Side-chain swaps in an antibody Fv directed at a Lamiinae odorant-binding protein

An arginine projecting from a helix, with charged neighbours on one side and a cysteine-containing apolar patch on the other, distinguished the site examined on this odorant-binding protein from Lamiinae. The binder was an antibody Fv. All structures and binding outcomes described here were computed, and none was measured.

Target sequence: MNLSVTLLYVLLCITSIKGLSEDKFIEAKAEARAACLASTGVSEDLVMDINRDGKFADDENLKCYVKCVHEYLGLMAEDGTMDYEKLIENIPEEFRIKYASRIRACGTIYGSDVCDTAWLTIKCYGENIPKLPHP

Starting Fv: VH: EVQLVQSGAEVKKPGESLKISCKGSGYSEKFLFIGWVRQMPGKGLEWMGIIFPNIDVARYSPSFQGQVTISADKSITTAYLQWSSLKASDTAMYYCARDSPEDLNIYWGQGTLVTVSS VL: DIVMTQTPLSSPVTLGQPASISCRSSQSLQDTYGTNVLSWLQQRPGQPPRLLIYDASNRVSGVPDRFSGSGAGTDFTLKISRVEAEDVGVYYCMQSKQSPITFGGGTKVEIK

Modelled complex:
């Protein structure tokens, strides 16, 4: 068997596996957003403001939305503790190389309740990392 | 280019208060976190803690929790390290530092020597 | 806290000869992507520290190629292939995988 043909098949398989993983993550984020918009009743404009403008409104429904989506995605425990190593694992490589240290430095920022904890934590990441995508 | 300029050397007595500063300049992005490192005479480096000015939160290494106050003033891009009551064991060089993602580096202040003696 | 242990404490070296500095961590510094979150710092006499190596093996821009980092998990090495007079100082490993950030005890490189 020609070595070039074998290498091509291996490369195609690797690419397919990575593509499926990315698609499943995108679907999971969309599911989390839909479920957490429904359960918290947060204004969708406030959620869009995070990604558009990096603006974290001081709104109780937004805080609980932030907790809900990160818990739904398995990134945050029920008590608001962030699995920031799992978050780092799930961001694009360019962001990881440049900004993993800032995510680790933020860690979990404990607030007055679990929703406030989630909001403060994600705000620390988002305000210290330019253009970080948010679910 | 980011530069960190620290306040000048201090000679103090035990029990006195002190606040030293670290002023950043040359930021192409908004004022961000500043970390503090202690180096006792003839000793190694010790991480003290960090300030996140945008959320007004300081975090401390366990050894320094309750021993110092880390704060910032965003309007003048300045971070502070503060003691309410100095001890002789606080005699050390103090450095501030921050990362630079543009060149994957760390920038350091020049250091502030604090001498506490009776 | 992750304990960082450096050896040797002191490394007297003849000019032009190699130096090798070992750093061991009490826990793995490798993340789930295989990145080792270990840095090497140089502190010349009377100067603040400066970053030489990040992520175990990546040289910061402007650092001479006689400096190289290697290792993974819990065992790391900084090598200077040919020591020059300007390399005199104390070298620290630093982990930033887990809070708090911790440093090795330092290795003094000096010309004998």
């Amino acid at each position: 068997m020609n070595l070039s043909v074998t290498l091509l098949y291996v490369l195609l398989c690797i690419t397919s596996i990575k593509g499926l993983s990315e698609d499943k993550f995108i679907e999971a984020k969309a599911e989390a957003r839909a479920a957490c918009l429904a359960s918290t009743g947060v204004s969708e404009d406030l959620v869009m403001d995070i990604n558009r403008d990096g603006k974290f409104a001081d709104d109780e429904n937004l805080k609980c939305y932030v907790k809900c989506v990160h818990e739904y995605l398995g990134l945050m425990a029920e008590d608001g503790t962030m699995d920031y190593e799992k978050l780092i694992e799930n961001i694009p490589e360019e962001f990881r190389i440049k900004y993993a240290s800032r995510i680790r430095a933020c860690g979990t920022i404990y607030g007055s309740d679990v929703c406030d904890t989630a909001w403060l934590t994600i705000k620390c990441y988002g305000e210290n990392i330019p253009k970080l995508p948010h679910p | 280019e980011v530069q960190l300029v620290q306040s000048g050397a201090e000679v103090k007595k035990p029990g006195e208060s002190l606040k030293i500063s670290c002023k950043g300049s040359g930021y192409s992005e908004k004022f961000l976190f500043i970390g503090w490192v202690r180096q006792m005479p003839g000793k190694g480096l010790e991480w003290m803690g960090i300030i996140f000015p945008n959320i007004d939160v300081a975090r401390y290494s366990p050894s320094f929790q309750g021993q110092v106050t880390i704060s910032a003033d965003k309007s003048i891009t300045t971070a502070y390290l503060q003691w309410s009551s100095l001890k002789a064991s606080d005699t050390a060089m103090y450095y501030c530092a921050r990362d630079s993602p543009e060149d994957l580096n760390i920038y350091w202040g020049q250091g502030t020597l604090v001498t506490v003696s009776s | 806290d992750i304990v960082m242990t450096q050896t040797p404490l002191s490394s007297p070296v003849t000019l032009g000869q190699p130096a090798s500095i070992s750093c061991r961590s009490s826990q793995s510094l490798q993340d789930t992507y295989g990145t080792n979150v270990l840095s090497w710092l140089q502190q010349r006499p009377g100067q603040p520290p400066r970053l030489l190596i990040y992520d175990a093996s990546n040289r910061v821009s402007g650092v001479p190629d006689r400096f190289s980092g290697s290792g993974a998990g819990t065992d790391f090495t900084l090598k200077i292939s040919r020591v020059e007079a300007e390399d005199v100082g104390v070298y620290y490993c630093m982990q930033s995988k887990q809070s708090p950030i911790t440093f090795g005890g330092g290795t003094k490189v000096e010309i004998k």

Binder residues carry the prefix H: (heavy chain) or L: (light chain), and target residues have none. Numbering is sequential along each chain and follows no antibody scheme. Each candidate was made from, and compared with, the best design up to that point, termed the reference.

In the starting model, that arginine, R102, formed salt bridges with H:E29 and H:D99. In CDR-H2, H:F52, H:I55 and H:V57 covered the patch around A105, C106, I109 and C124. CDR-H3 lay along I97, K98 and Y99, while CDR-L1 faced the charged residues E85, E89, R96 and R104.

1. There was reason to expect that H:I55->F together with L:T32->R made binding much weaker. In the reference, H:I55 rested against K123 and C124, and L:T32 formed a hydrogen bond with E89. The candidate could not be placed reliably on the target, so its contacts were unknown. A phenyl ring may have crowded the patch, or arginine may have been too long to replace the threonine hydrogen bond, but the swaps were not separated. Both were discarded.

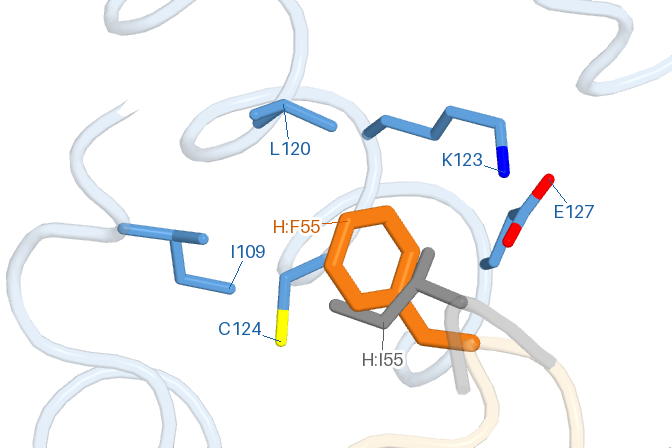
Close-up of H:I55->F near I109, L120, K123, C124 and E127, with the old side chain gray, the new one orange and target residues blue. Dashes in these pictures mark polar contacts in a single prediction; the discussion ignores those that don't recur across predictions.

2. The predicted effect of L:Y33->K on binding, judged against the reference, was an improvement. The CDR-L1 tyrosine had leaned on E89 and R96 and formed a hydrogen bond to the E89 backbone. Lysine kept both neighbours, lost the hydrogen bond and brought a positive charge close to R96, so the contacts did not explain the gain. General attraction to the acidic E89 may have contributed. This candidate became the reference.

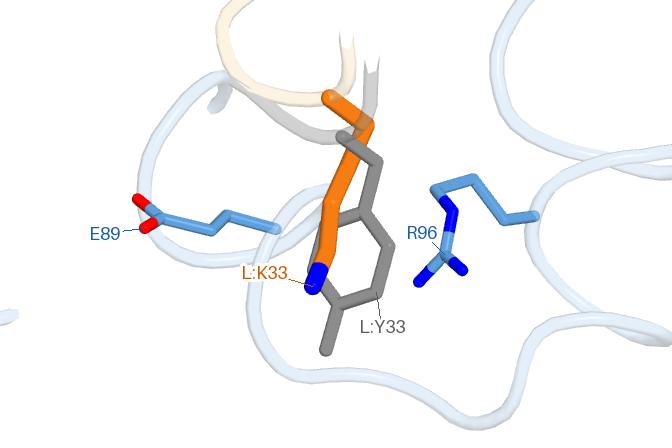
The L:Y33->K swap beside target residues E89 and R96.

3. In the model, the L:S99->L variant engaged the target about as strongly as the reference did. The CDR-L3 serine had no persistent partner on the target, whereas leucine reached A105. Although leucine and alanine are chemically well matched, this apolar contact apparently added little, and serine was retained.

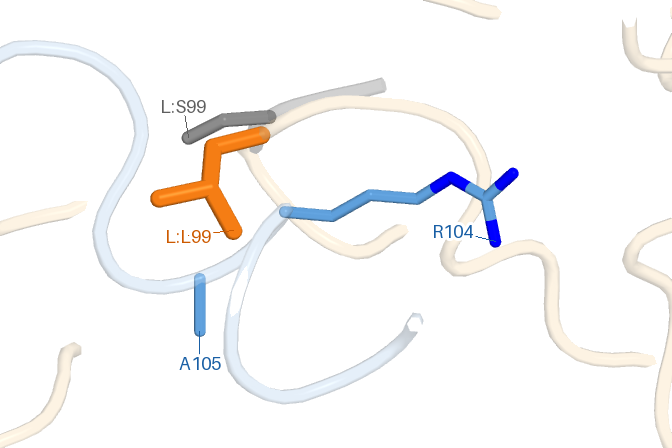
The L:S99->L swap with target residues R104 and A105.

4. The H:F31->V swap was expected to make binding neither stronger nor weaker. Phenylalanine at this CDR-H1 position lay against E127. The smaller valine met N128 instead, and H:N54 gained a hydrogen bond to the E127 backbone. The exchange seemed roughly even, suggesting that the aromatic ring was dispensable. The reference was unchanged.

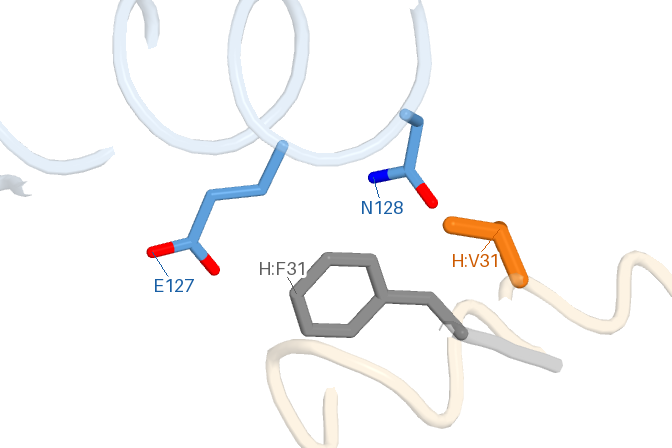
View of H:F31->V with target residues E127 and N128.

5. The computed effect of H:D99->W combined with L:D31->E was a large reduction in binding. H:D99 had lain against R102 and formed a salt bridge with it, while L:D31 had paired with R104 near the like-charged E85. No dependable arrangement of the new complex emerged. Because glutamate preserved the light-chain charge, trading the partner of R102 for a bulky neutral ring was the likelier cause, although neither swap was tested alone. Neither was kept.

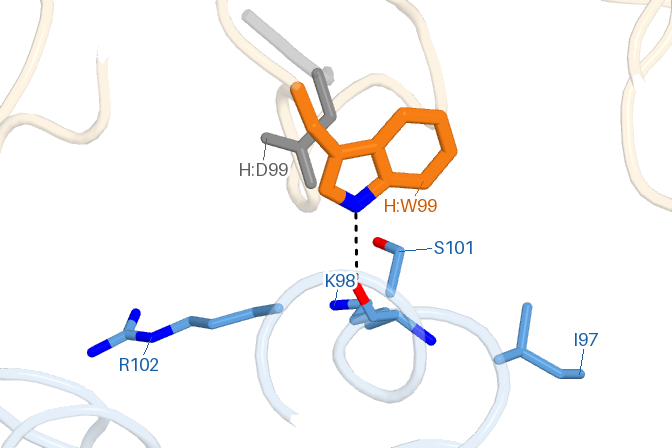
The H:D99->W swap among target residues I97, K98, S101 and R102.

6. The H:F52->N variant was predicted to engage the target far less strongly than the reference did. The phenyl ring had covered A105, C106 and C124, and without it the model settled on no trustworthy binding mode. A short polar amide was probably a poor substitute for a broad hydrophobic face over these small apolar residues. Phenylalanine stayed.

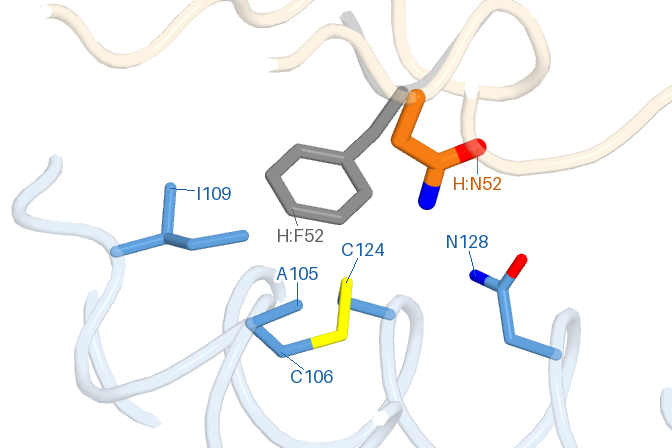
The H:F52->N swap with target residues A105, C106, I109, C124 and N128.

7. There was reason to expect that H:P101->Y weakened binding greatly. The CDR-H3 proline had nestled against K98, Y99 and R102. Tyrosine retained K98 and Y99 but contacted P130 in place of R102, and H:D99 gained a hydrogen bond to S101. The new contacts evidently did not compensate, perhaps because the compact proline ring both fitted the helix surface and held the loop in shape. The swap was dropped.

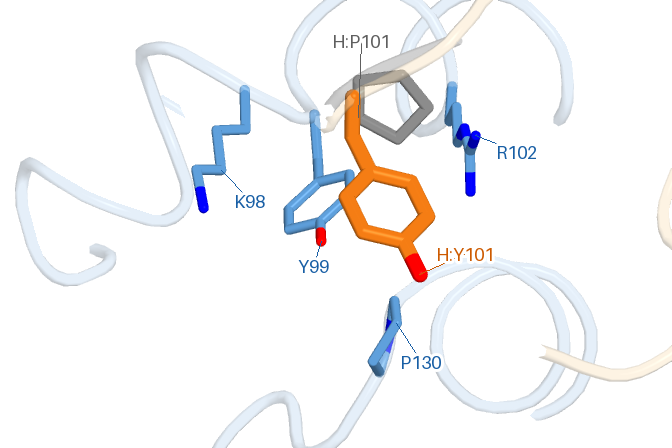
View of H:P101->Y with target residues K98, Y99, R102 and P130.

8. Judged against the reference, the modelled effect of H:F33->P with H:N54->G was an improvement in binding. H:F33 had contacted R102 and A105, whereas proline sat against N128. H:N54 had rested on E127, which glycine only grazed. Added contact therefore did not account for the result. Proline restricts a backbone and glycine permits unusual turns, so CDR-H1 or CDR-H2 may have adopted a more suitable shape, but neither swap could be credited individually. Both joined L:Y33->K in the reference.

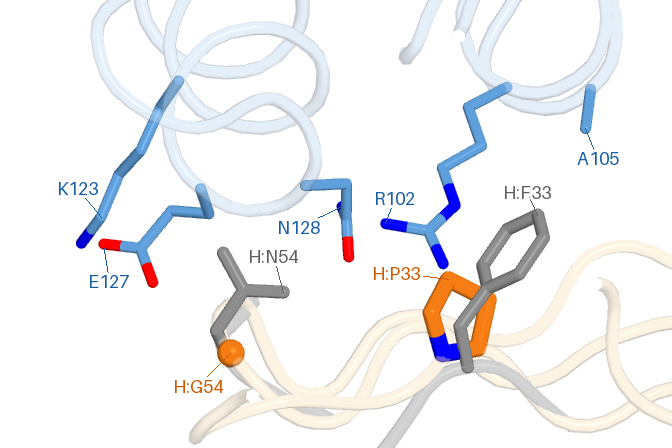
The H:F33->P and H:N54->G swaps with target residues R102, A105, K123, E127 and N128.

9. As modelled, the L:V37->L variant engaged the target much less strongly than the reference did. The CDR-L1 valine had made only marginal contact with R104, and the longer leucine pressed against it. One possible reading was that the extra bulk disturbed an arginine already paired with L:D31, though no loss of that salt bridge was seen. Valine was retained.

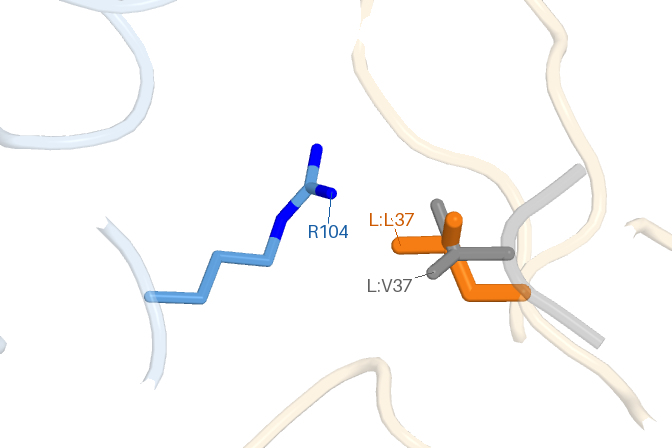
The L:V37->L swap beside target residue R104.

10. The L:K97->F swap was expected to leave binding about as strong as before. The CDR-L3 lysine had lain alongside E85, and phenylalanine contacted both E85 and R104. The wider contact of the ring may have offset the loss of a positive charge near the glutamate, or the position may simply have contributed little. The swap was not carried forward.

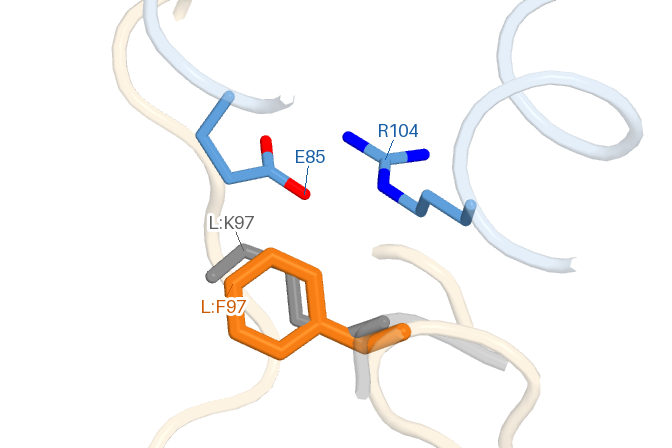
View of L:K97->F with target residues E85 and R104.

11. The predicted effect of H:G54->M on binding was a reduction. Methionine lay against E127, which glycine had scarcely reached, while elsewhere L:T32 lost its contact with E89. Asparagine had also contacted E127 before candidate 8, so filling this space appeared to offer no advantage. The small size or backbone freedom of glycine may have suited this part of CDR-H2, and it remained in the reference.

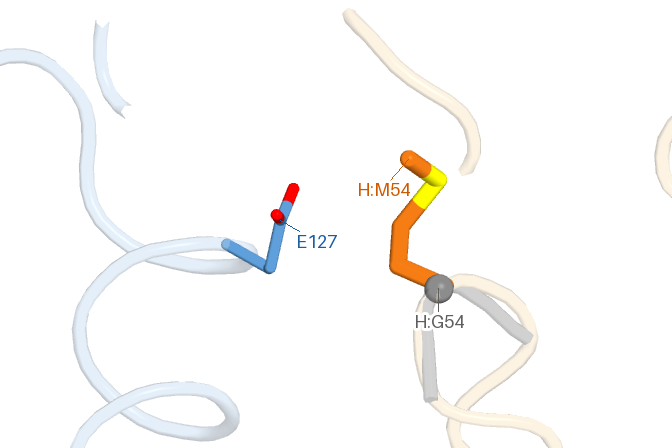
The H:G54->M swap beside target residue E127.

12. The variant carrying H:P101->R and L:S96->Q was computed to engage the target far less strongly than the reference did. Arginine preserved the contacts of proline with K98, Y99 and R102 and added hydrogen bonds to S101 and the K98 backbone. L:Q96, like the serine before it, merely brushed R104. Elsewhere, H:K30 met E127 and L:T32 parted from E89. Loss of the proline constraint, or a new positive charge near K98 and R102, may have outweighed the hydrogen bonds, although a cost from the light-chain swap could not be excluded. Both were set aside.

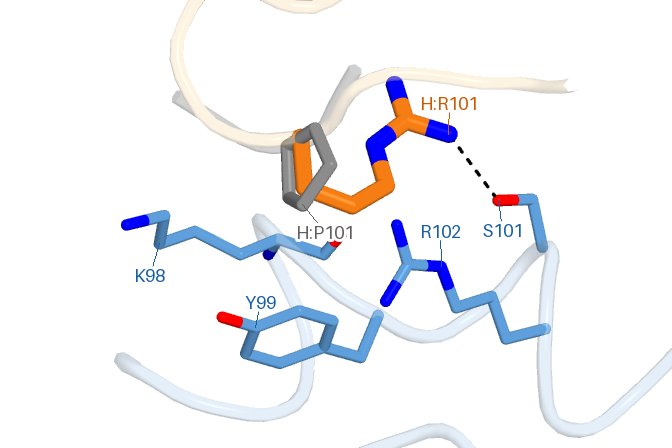
The H:P101->R swap among target residues K98, Y99, S101 and R102.

13. There was reason to expect that H:P101->Q with L:D31->Q made binding much weaker. The swaps removed the proline that lay against K98, Y99 and R102 and the charge that paired with R104, and the resulting complex was too uncertain for contacts to be assigned. Either loss could have mattered. The similar outcomes with aromatic, basic and neutral polar replacements of H:P101 nevertheless pointed to a need for the shape of proline. The reference stood.

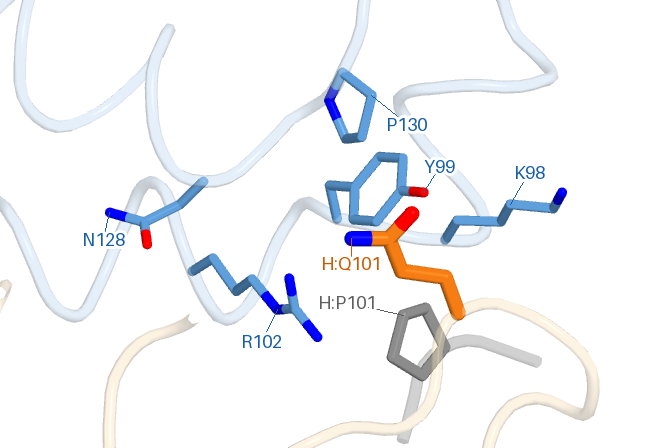
View of H:P101->Q with target residues K98, Y99, R102, N128 and P130.

14. The modelled effect of H:L32->P, judged against the reference, was an improvement in binding. Leucine made only glancing contact with R102, as did proline, so direct contacts offered no explanation. A second proline next to H:P33 may have stiffened CDR-H1 in a conformation suited to the site. This candidate became the reference.

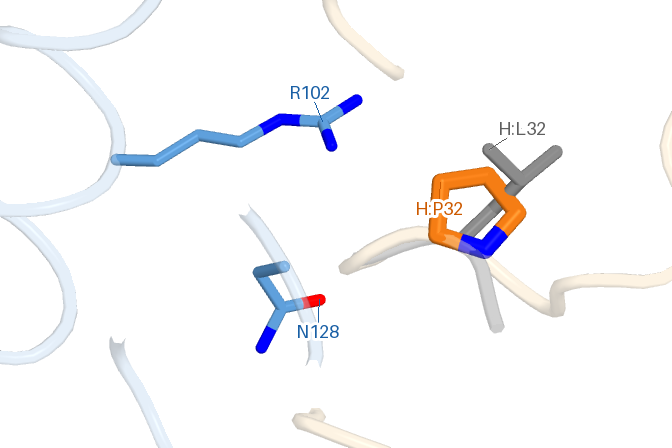
The H:L32->P swap with target residues R102 and N128.

15. The variant with H:S28->T and H:F31->E was predicted to engage the target about as strongly as the reference did. Neither original residue had a lasting target contact in this reference. Threonine also made none, and glutamate came only just within reach of N128. H:P33 gained contact with R102, while H:D99 lost a hydrogen bond to S101. In line with candidate 4, this stretch of CDR-H1 appeared tolerant of different side chains. Neither swap was adopted.

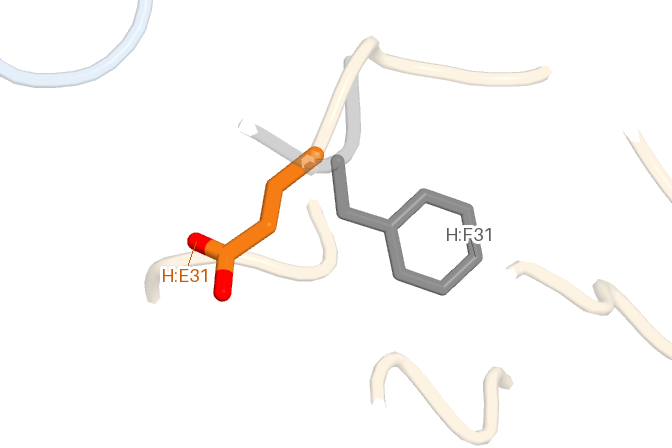
The H:F31->E swap, with no target residue near enough to be drawn.

16. The L:D31->W swap was expected to make binding weaker. Aspartate had formed a salt bridge with R104 despite lying close to E85. Tryptophan spread across E85, I88, E89 and R96, but the salt bridge disappeared and L:K33 lost contact with R96. The charge pair was apparently worth more than a larger contact surface and relief from the repulsion by E85. Aspartate was kept.

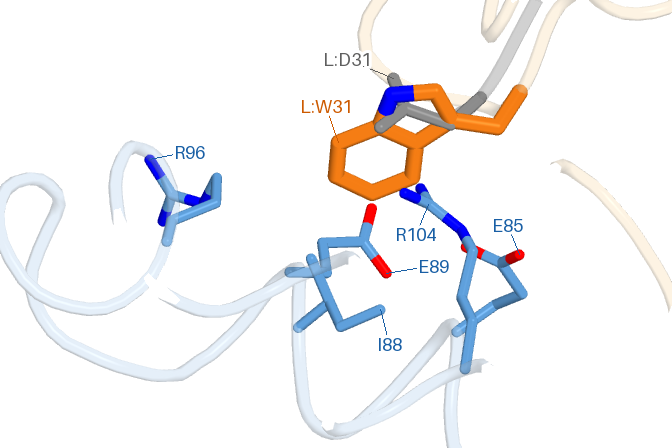
The L:D31->W swap among target residues E85, I88, E89, R96 and R104.

17. In the model, the H:L104->S variant engaged the target about as strongly as the reference did. The CDR-H3 leucine had rested on I97 and K98, whereas serine made no sustained contact. H:P101 gained contact with K98, which may have made up the difference, or the leucine may have added little to begin with. The reference was left as it was.

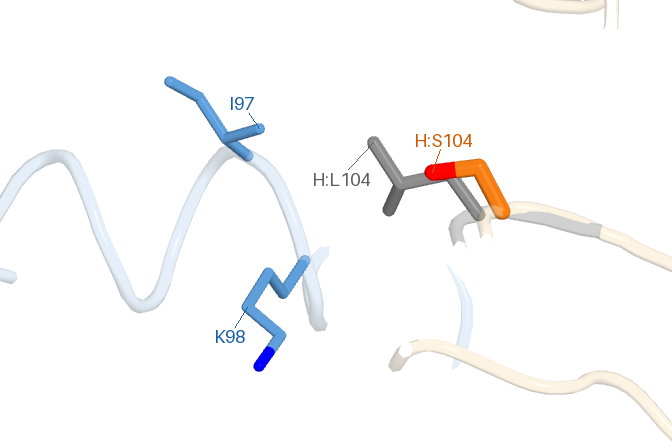
View of H:L104->S with target residues I97 and K98.

The best design overall was candidate 14, which carried L:Y33->K, H:L32->P, H:F33->P and H:N54->G. Its predicted binding was far better than that of the starting Fv, and its interface was modelled with confidence.

Final Fv: VH: EVQLVQSGAEVKKPGESLKISCKGSGYSEKFPPIGWVRQMPGKGLEWMGIIFPGIDVARYSPSFQGQVTISADKSITTAYLQWSSLKASDTAMYYCARDSPEDLNIYWGQGTLVTVSS VL: DIVMTQTPLSSPVTLGQPASISCRSSQSLQDTKGTNVLSWLQQRPGQPPRLLIYDASNRVSGVPDRFSGSGAGTDFTLKISRVEAEDVGVYYCMQSKQSPITFGGGTKVEIK

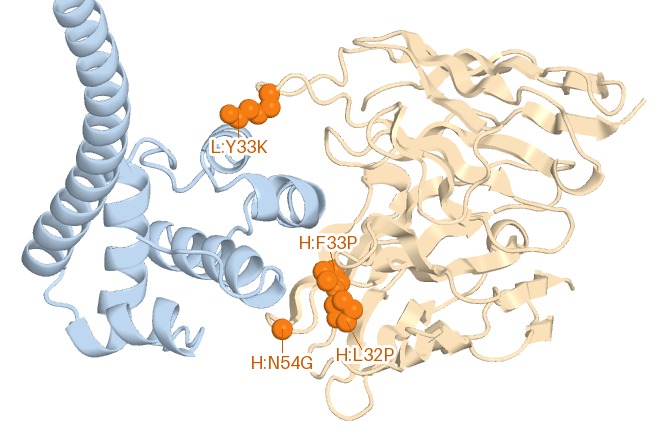
The whole final complex, with the target pale blue, the binder pale orange and the side chains that differ from the start shown as orange spheres.

Taken together, the predictions favoured a binder that covered the apolar patch and offered carboxylates to R102 and R104. Single swaps gave the clearest support to a hydrophobic ring at H:F52, over A105, C106 and C124, a compact proline at H:P101, against Y99 and R102, and an acid at L:D31, opposite R104. The acidic H:D99 at R102 and the aliphatic H:I55 at K123 and C124 also appeared important, though each was changed only as part of a pair. H:V57 on I109 and the hydrogen bonds from H:R59 to the A105 and C106 backbone were present in the final model but untested.

Around this core, the predictions favoured lysine at L:K33, beside E89 and R96, and residues that probably shaped the loops, namely H:P32, H:G54 and, with less direct evidence, H:P33. The swaps tried at H:S28, H:F31, H:L104, L:K97 and L:S99 made little difference. The changes to avoid, according to the predictions, were a small polar residue at H:F52, larger side chains at H:P101, extra bulk at L:V37 or H:G54, and the exchange of a salt bridge for a large aromatic surface.